Interviewer: The target is a CdiI immunity protein domain-containing protein: MFGGAEEALLSYKKTETAQEQQEMIKEIQSLIDSSYNENELQRIILDDIDCNYYYPNEWSSSKDWLVHMLFILKNS

The starting nanobody, numbered sequentially along its chain, is: QVQLVESGGGLVQAGGSLRLSCTASGRTSSIKLMAWFRQAPGKEREFLATVSWSSGSTYYMDSVKGRFTISRDKGKNTVYLQMDSLKPEDTAVYYCTALSLGPSYREYWGQGTQVTVSS

Modelled complex:
Amino acid sequence: MFGGAEEALLSYKKTETAQEQQEMIKEIQSLIDSSYNENELQRIILDDIDCNYYYPNEWSSSKDWLVHMLFILKNS
Amino acid sequence: QVQLVESGGGLVQAGGSLRLSCTASGRTSSIKLMAWFRQAPGKEREFLATVSWSSGSTYYMDSVKGRFTISRDKGKNTVYLQMDSLKPEDTAVYYCTALSLGPSYREYWGQGTQVTVSS
Repeated sequence: MFGGAEEALLSYKKTETAQEQQEMIKEIQSLIDSSYNENELQRIILDDIDCNYYYPNEWSSSKDWLVHMLFILKNS
Repeated sequence: QVQLVESGGGLVQAGGSLRLSCTASGRTSSIKLMAWFRQAPGKEREFLATVSWSSGSTYYMDSVKGRFTISRDKGKNTVYLQMDSLKPEDTAVYYCTALSLGPSYREYWGQGTQVTVSS
């Protein structure tokens, strides 16, 4: 059963190596620290990275969503 | 730059309820989320739950899901942890945390509040 973005992230974490998880953390941090605007972030996340969760339905700010997901990934 | 003060801890009997509060002050405009952790004597600190400041979206660890509820009041810069069906195993110091993203990523921690659940 698939839940929201948080459950998808935790399922991904269980199936990835520690090295792959650290690379994902670094990529998320880089997007958070970037100067990309909201439109550019949505394009990168949804089109270039091909994220299957359509987070803009529930999140008006990509950086707020990324910070939330990063915090969960680092602490769970 | 951000100060967090927890309150609402105390002694409660098993099966009881308790509500913790954590109020943020200082430069709070950059806060992106707030969270609760706990640490029992001799154990590692345990993440419990988080709430996004802007969206209100929540996440809970399995150990507390269904029993604890995190919420926030943006007007008061306060996060709450409603703890129901308390067990002796919930005895710990409970810490409030805040994550801010101004020019840089910063984590802030409160001093903690003791919760003791007697059998």

Designer: Structures and outcomes here are computed, not measured, with each swap's effect inferred from how a prediction model rates the interface.

Interviewer: What happens with Y59->F/L99->V in the binder?

Designer: Y59, in CDR2, rests on target E6, L10 and I72; L99, in CDR3, on target V67 and F71. The mutant is predicted to bind far better and becomes the baseline. Both positions keep their partners, and F59 adds target S76. Shedding a hydroxyl and shortening a side chain may let these largely nonpolar surfaces fit more closely, though neither swap can be credited alone.

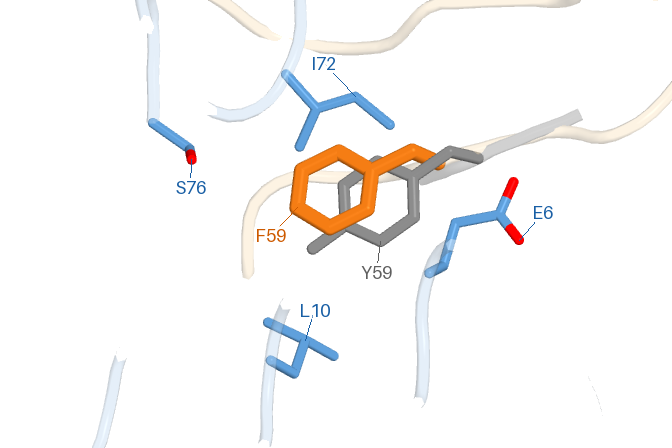
Y59->F beside target E6, L10, I72 and S76, with the old side chain gray, the new orange and target residues blue. Here and below, any dashes link polar atoms that lie close in one sampled model; the text follows the consensus of the predictions, so the two can differ.

Interviewer: And F59->L/T97->S/Y105->S?

Designer: F59 holds the patch just described. In CDR3, T97 grazes target F71 and Y105 lies against target L70. Computed binding drops sharply, and no reliable pose emerges. All three side chains shrink, so lost nonpolar surface is a plausible cause.

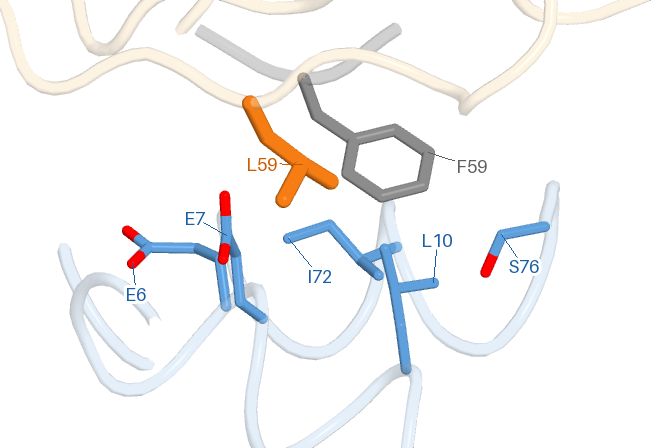
F59->L near target E6, L10 and I72.

Interviewer: What about S52->H/S55->Y/F59->E, all in CDR2?

Designer: Both serines touch target W59, S52 also meets H68, and F59 covers its patch. This is predicted to weaken binding greatly. Y55 hydrogen-bonds to target S60 and D64, but E59 loses the nonpolar contacts and sits beside target E6, where like charges probably repel.

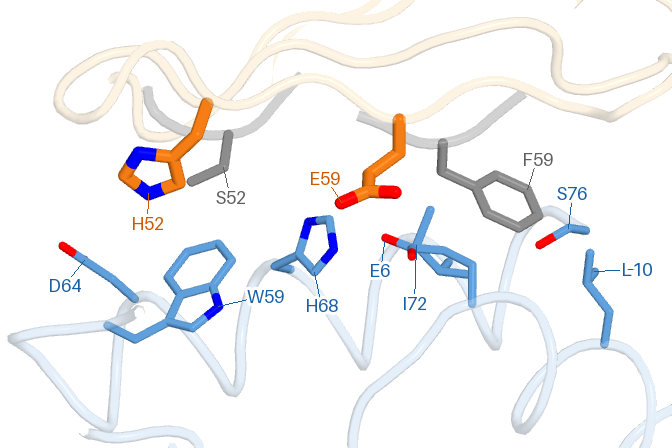
F59->E and S52->H near target E6, W59 and D64.

Interviewer: How does K32->Y/L33->A/V99->N fare?

Designer: In CDR1, K32 touches target V67 and forms a salt bridge with D64. L33 and V99 both contact target V67 and F71. The mutant is far inferior by the score. Y32 hydrogen-bonds to target D64, but A33 has no steady partner, N99 loses V67 and the pose shifts. Thinning the nonpolar cover at two positions together may be too much.

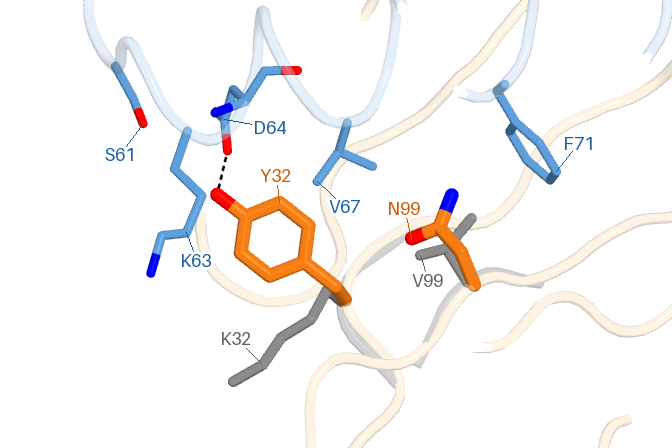
K32->Y and V99->N near target D64, V67 and F71, with the old binder laid onto the new pose.

Interviewer: What does S57->I/F59->M do?

Designer: S57, in CDR2, hydrogen-bonds to target E6 and touches W59; F59 spans target E6, L10, I72 and S76. Computed binding is about unchanged, so the baseline stays. I57 trades the hydrogen bond for packing against target E58, while M59 loses S76. The swaps could be neutral or could offset each other.

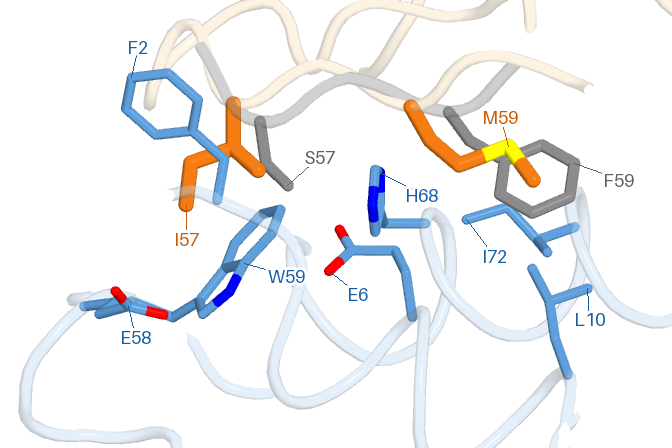
F59->M and S57->I near target E6, L10, E58 and W59.

Interviewer: And L101->W, in CDR3?

Designer: L101 sits against target I32 and K63. Tryptophan is predicted to bind worse. It keeps both partners and adds hydrogen bonds to target D33 and the I32 backbone, so the contacts don't explain the loss. Perhaps the ring is too bulky.

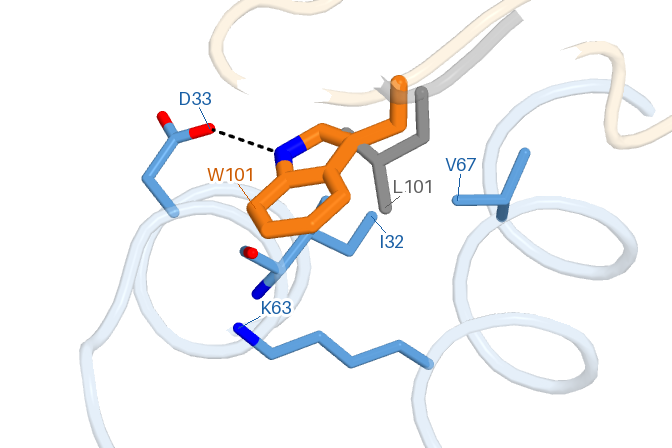
L101->W beside target I32, D33 and K63.

Interviewer: What comes of S57->T/F59->V/Y105->Q?

Designer: S57 bonds to target E6, F59 reaches L10 and I72, and Y105 leans on L70. Computed binding falls steeply. V59 loses target L10 and I72, Q105 makes only glancing contacts, and the pose shifts, taking binder A35 and F47 off target F71. The two aromatic rings may have helped hold the orientation.

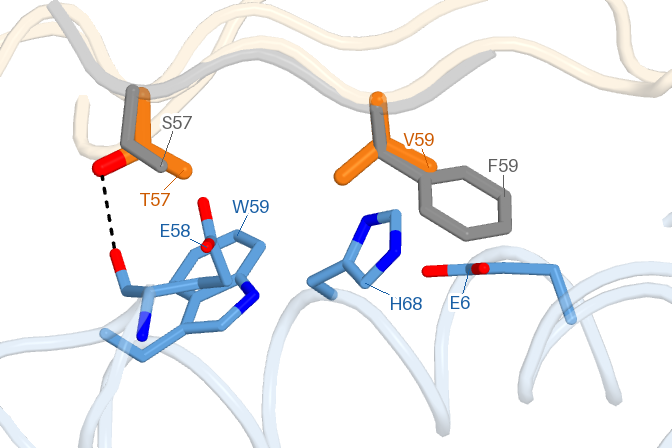
F59->V and S57->T near target E6, E58 and W59, with the old binder laid onto the new pose.

Interviewer: What about L33->G/E107->L?

Designer: L33 contacts target V67 and F71, and CDR3's E107 forms a salt bridge with target K74. The pair is predicted to weaken binding severely, leaving no dependable pose. Glycine may loosen CDR1, and leucine cannot pair with lysine's charge; either could be responsible.

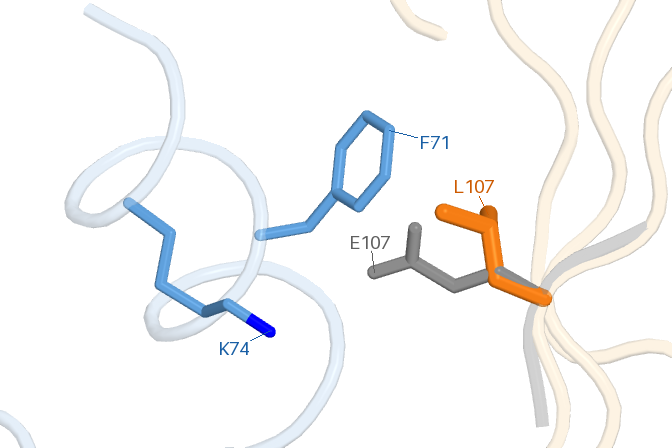
E107->L near target F71 and K74, laid onto the baseline's pose.

Interviewer: And T50->A/Y105->L/E107->D?

Designer: T50, in CDR2, touches target F71 and I72, while Y105 meets L70 and E107 pairs with K74. This mutant is predicted to bind much worse, again without a trustworthy pose. Aspartate keeps the charge, but all three side chains are shorter and may fall short of their partners.

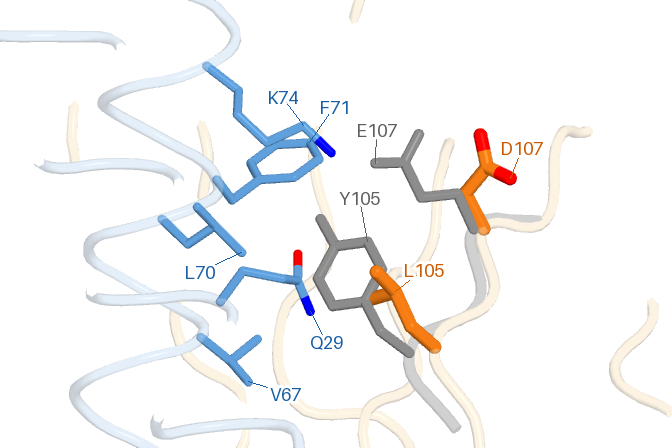
Y105->L and E107->D near target L70 and K74, laid onto the baseline's pose.

Interviewer: How about S55->L/F59->L/Y105->R?

Designer: S55 lies against target W59, F59 against its usual patch, and Y105 against target L70. Computed binding goes far down, and the pose is too uncertain to read. Two aromatic rings disappear, and arginine might also be repelled by nearby target K74.

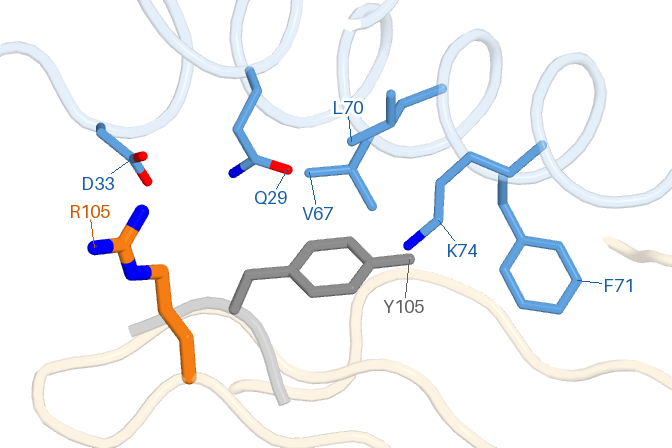
Y105->R near target L70 and K74, laid onto the baseline's pose.

Interviewer: What does S57->I do alone?

Designer: S57 has its hydrogen bond to target E6 and its contact with W59. The swap is predicted to strengthen binding and joins the baseline. I57 lies against target E58 and W59, and binder S52 now hydrogen-bonds to target H68. A branched nonpolar side chain probably suits the tryptophan, and F59->M seems to have masked that benefit earlier.

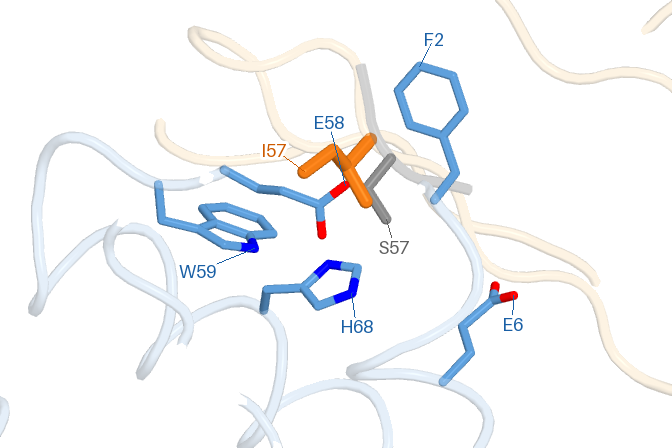
S57->I near target E6, E58 and W59.

Interviewer: And T97->I/R106->Y, in CDR3?

Designer: T97 just brushes target F71, and R106 has no steady partner. The mutant is about level by the score and is not kept. I97 packs against target F71, but binder V99 loses target V67, possibly an even trade. Y106 finds no lasting contact.

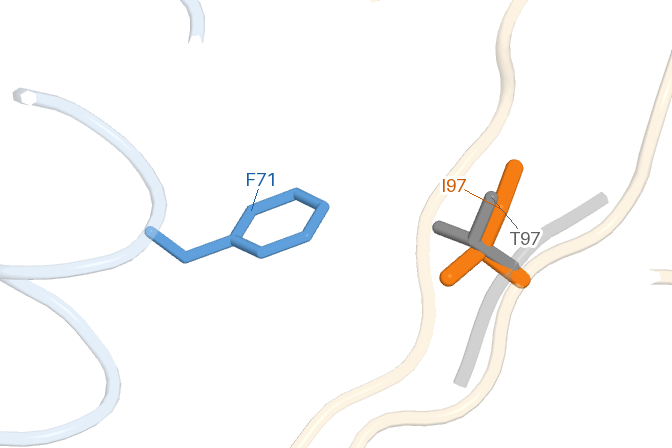
T97->I beside target F71.

Interviewer: What happens with K32->Y/L33->A?

Designer: K32 makes the salt bridge to target D64, and L33 covers V67 and F71. The mutant is predicted to bind better and becomes the baseline. Y32 spreads across target K63, D64 and V67, perhaps compensating for A33, which only skims V67. Binder K65 also gains a salt bridge with target E6. This points to V99->N as the earlier problem, although that mutant also lacked I57.

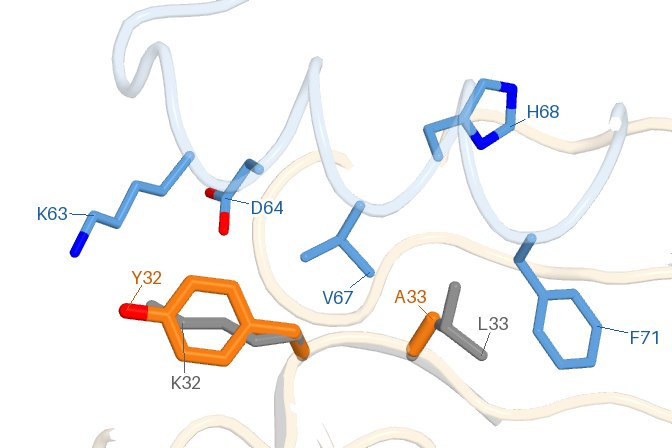
K32->Y and L33->A near target K63, D64, V67 and F71.

Interviewer: What about I57->M/F59->R?

Designer: I57 rests on target E58 and W59, and F59 on E6, L10 and I72. Computed binding goes down heavily. R59 forms salt bridges with target E6 and E58 but leaves L10 and I72, and M57 loses E58. The pose shifts, pulling framework F47 off target F71 and N75. The charge pairs apparently cannot replace that packing.

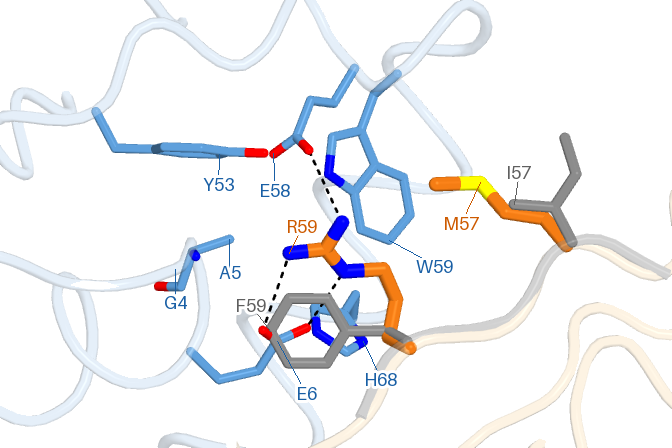
F59->R and I57->M near target E6, E58 and W59, with the old binder laid onto the new pose.

Interviewer: And S54->M/L101->V?

Designer: S54, in CDR2, hardly touches target D64, while L101 now reaches I32, K63 and V67. The result is far inferior by the score. M54 gains nothing, and V101 keeps only target I32. Valine may be too short, though methionine could share the blame.

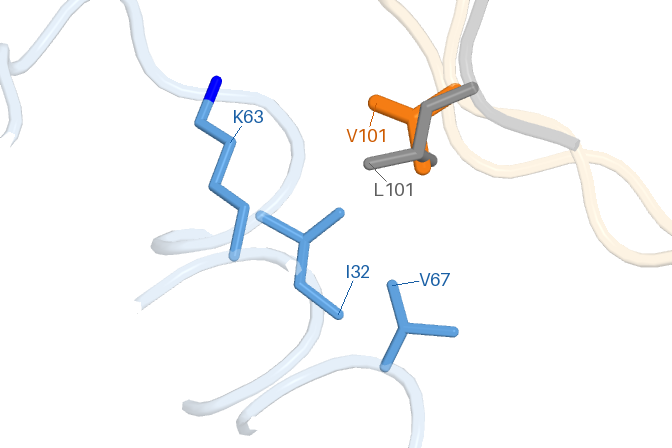
L101->V near target I32, K63 and V67.

Interviewer: How does A33->E/S55->N/T97->I turn out?

Designer: A33 and T97 only graze target V67 and F71 respectively, and S55 touches W59. Computed binding goes up, and all three swaps enter the baseline. E33 hydrogen-bonds to target H68, N55 bonds to the E58 backbone while keeping W59, and I97 packs against F71. The polar pair may matter most, since T97->I brought no gain alongside R106->Y, but no swap is isolated.

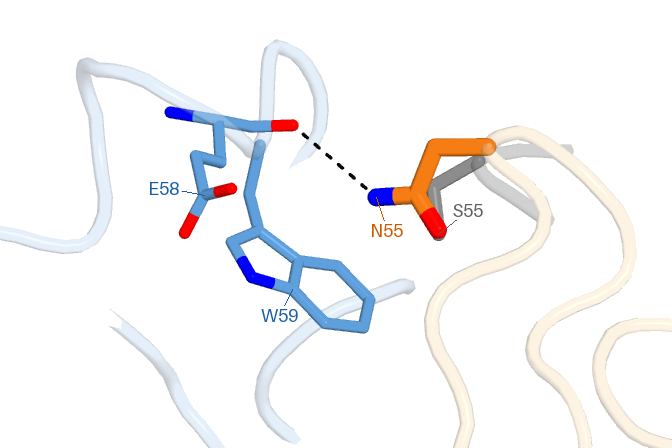
S55->N beside target E58 and W59.

Interviewer: What does N55->M/F59->M do?

Designer: N55 has that backbone bond and touches target W59; F59 covers target E6, L10 and I72. The mutant is predicted to bind far worse. M59 keeps those partners, but M55 loses the hydrogen bond, and binder T50 comes off target F71 and I72. Two flexible methionines may hold CDR2 less precisely.

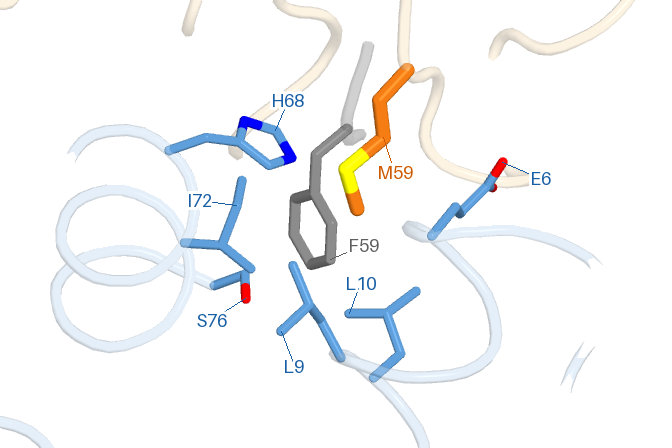
F59->M near target E6, L10 and I72.

Interviewer: And L101->Y?

Designer: L101 contacts target I32 and K63. Tyrosine is predicted to weaken binding greatly. It hydrogen-bonds to target D33 but loses K63, while binder I97 leaves target F71 and V99 leaves V67. As with tryptophan, a large ring may fit poorly, here unsettling the rest of CDR3.

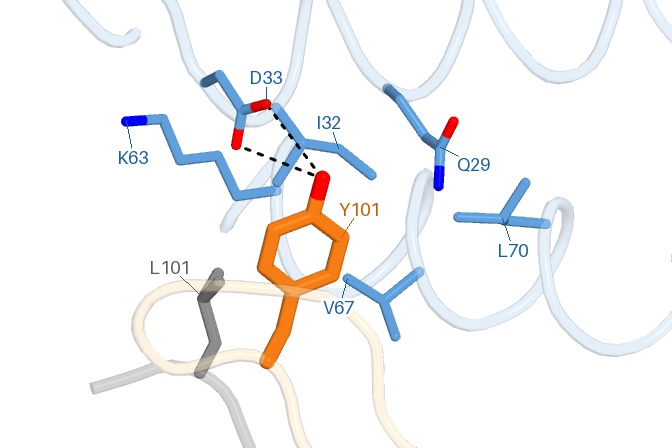
L101->Y near target I32, D33, K63 and V67.

Interviewer: What about I57->S/V99->L?

Designer: These restore the starting residues where I57 touches target E58 and W59, and V99 touches V67 and F71. Computed binding drops a long way. S57 has no steady contact, L99 keeps only target F71, and the pose shifts. The rest of the interface may now depend on the fit of I57 and V99.

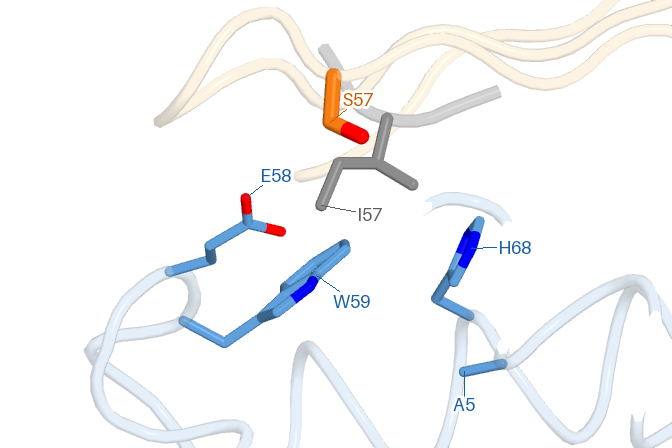
I57->S near target E58 and W59.

Interviewer: Which design is best overall?

Designer: The baseline carrying K32->Y/L33->E/S55->N/S57->I/Y59->F/T97->I/L99->V. It has a confidently modelled interface and is predicted to bind far better than the start. Its sequence is: QVQLVESGGGLVQAGGSLRLSCTASGRTSSIYEMAWFRQAPGKEREFLATVSWSNGITFYMDSVKGRFTISRDKGKNTVYLQMDSLKPEDTAVYYCIAVSLGPSYREYWGQGTQVTVSS

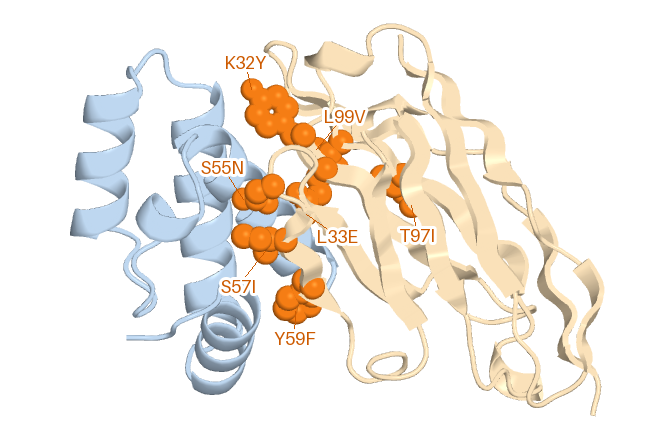
The final complex, target pale blue and binder pale orange, with changed side chains as orange spheres.

Interviewer: What does this target want from a binder?

Designer: The predictions favor close, largely nonpolar cover of the target helix bearing V67, L70, F71 and I72. Binder A35, F37, F47, T50, I97 and V99 surround F71, and Y105 covers L70. They also favor phenylalanine at 59 against target L10 and I72, isoleucine at 57 against W59, tyrosine at 32 over K63 to V67, and mid-sized leucine at 101 against I32.

Polar side chains fit where they have partners: binder E33 with target H68, S54 with D64, N55 with the E58 backbone, and E107 with K74.

The predictions disfavor large rings at binder position 101. With less certainty, because those swaps come in groups, they disfavor charged or smaller residues at 59, asparagine at 99 and replacing Y105. Extra hydrogen bonds or salt bridges bring no predicted gain when the surrounding packing comes apart.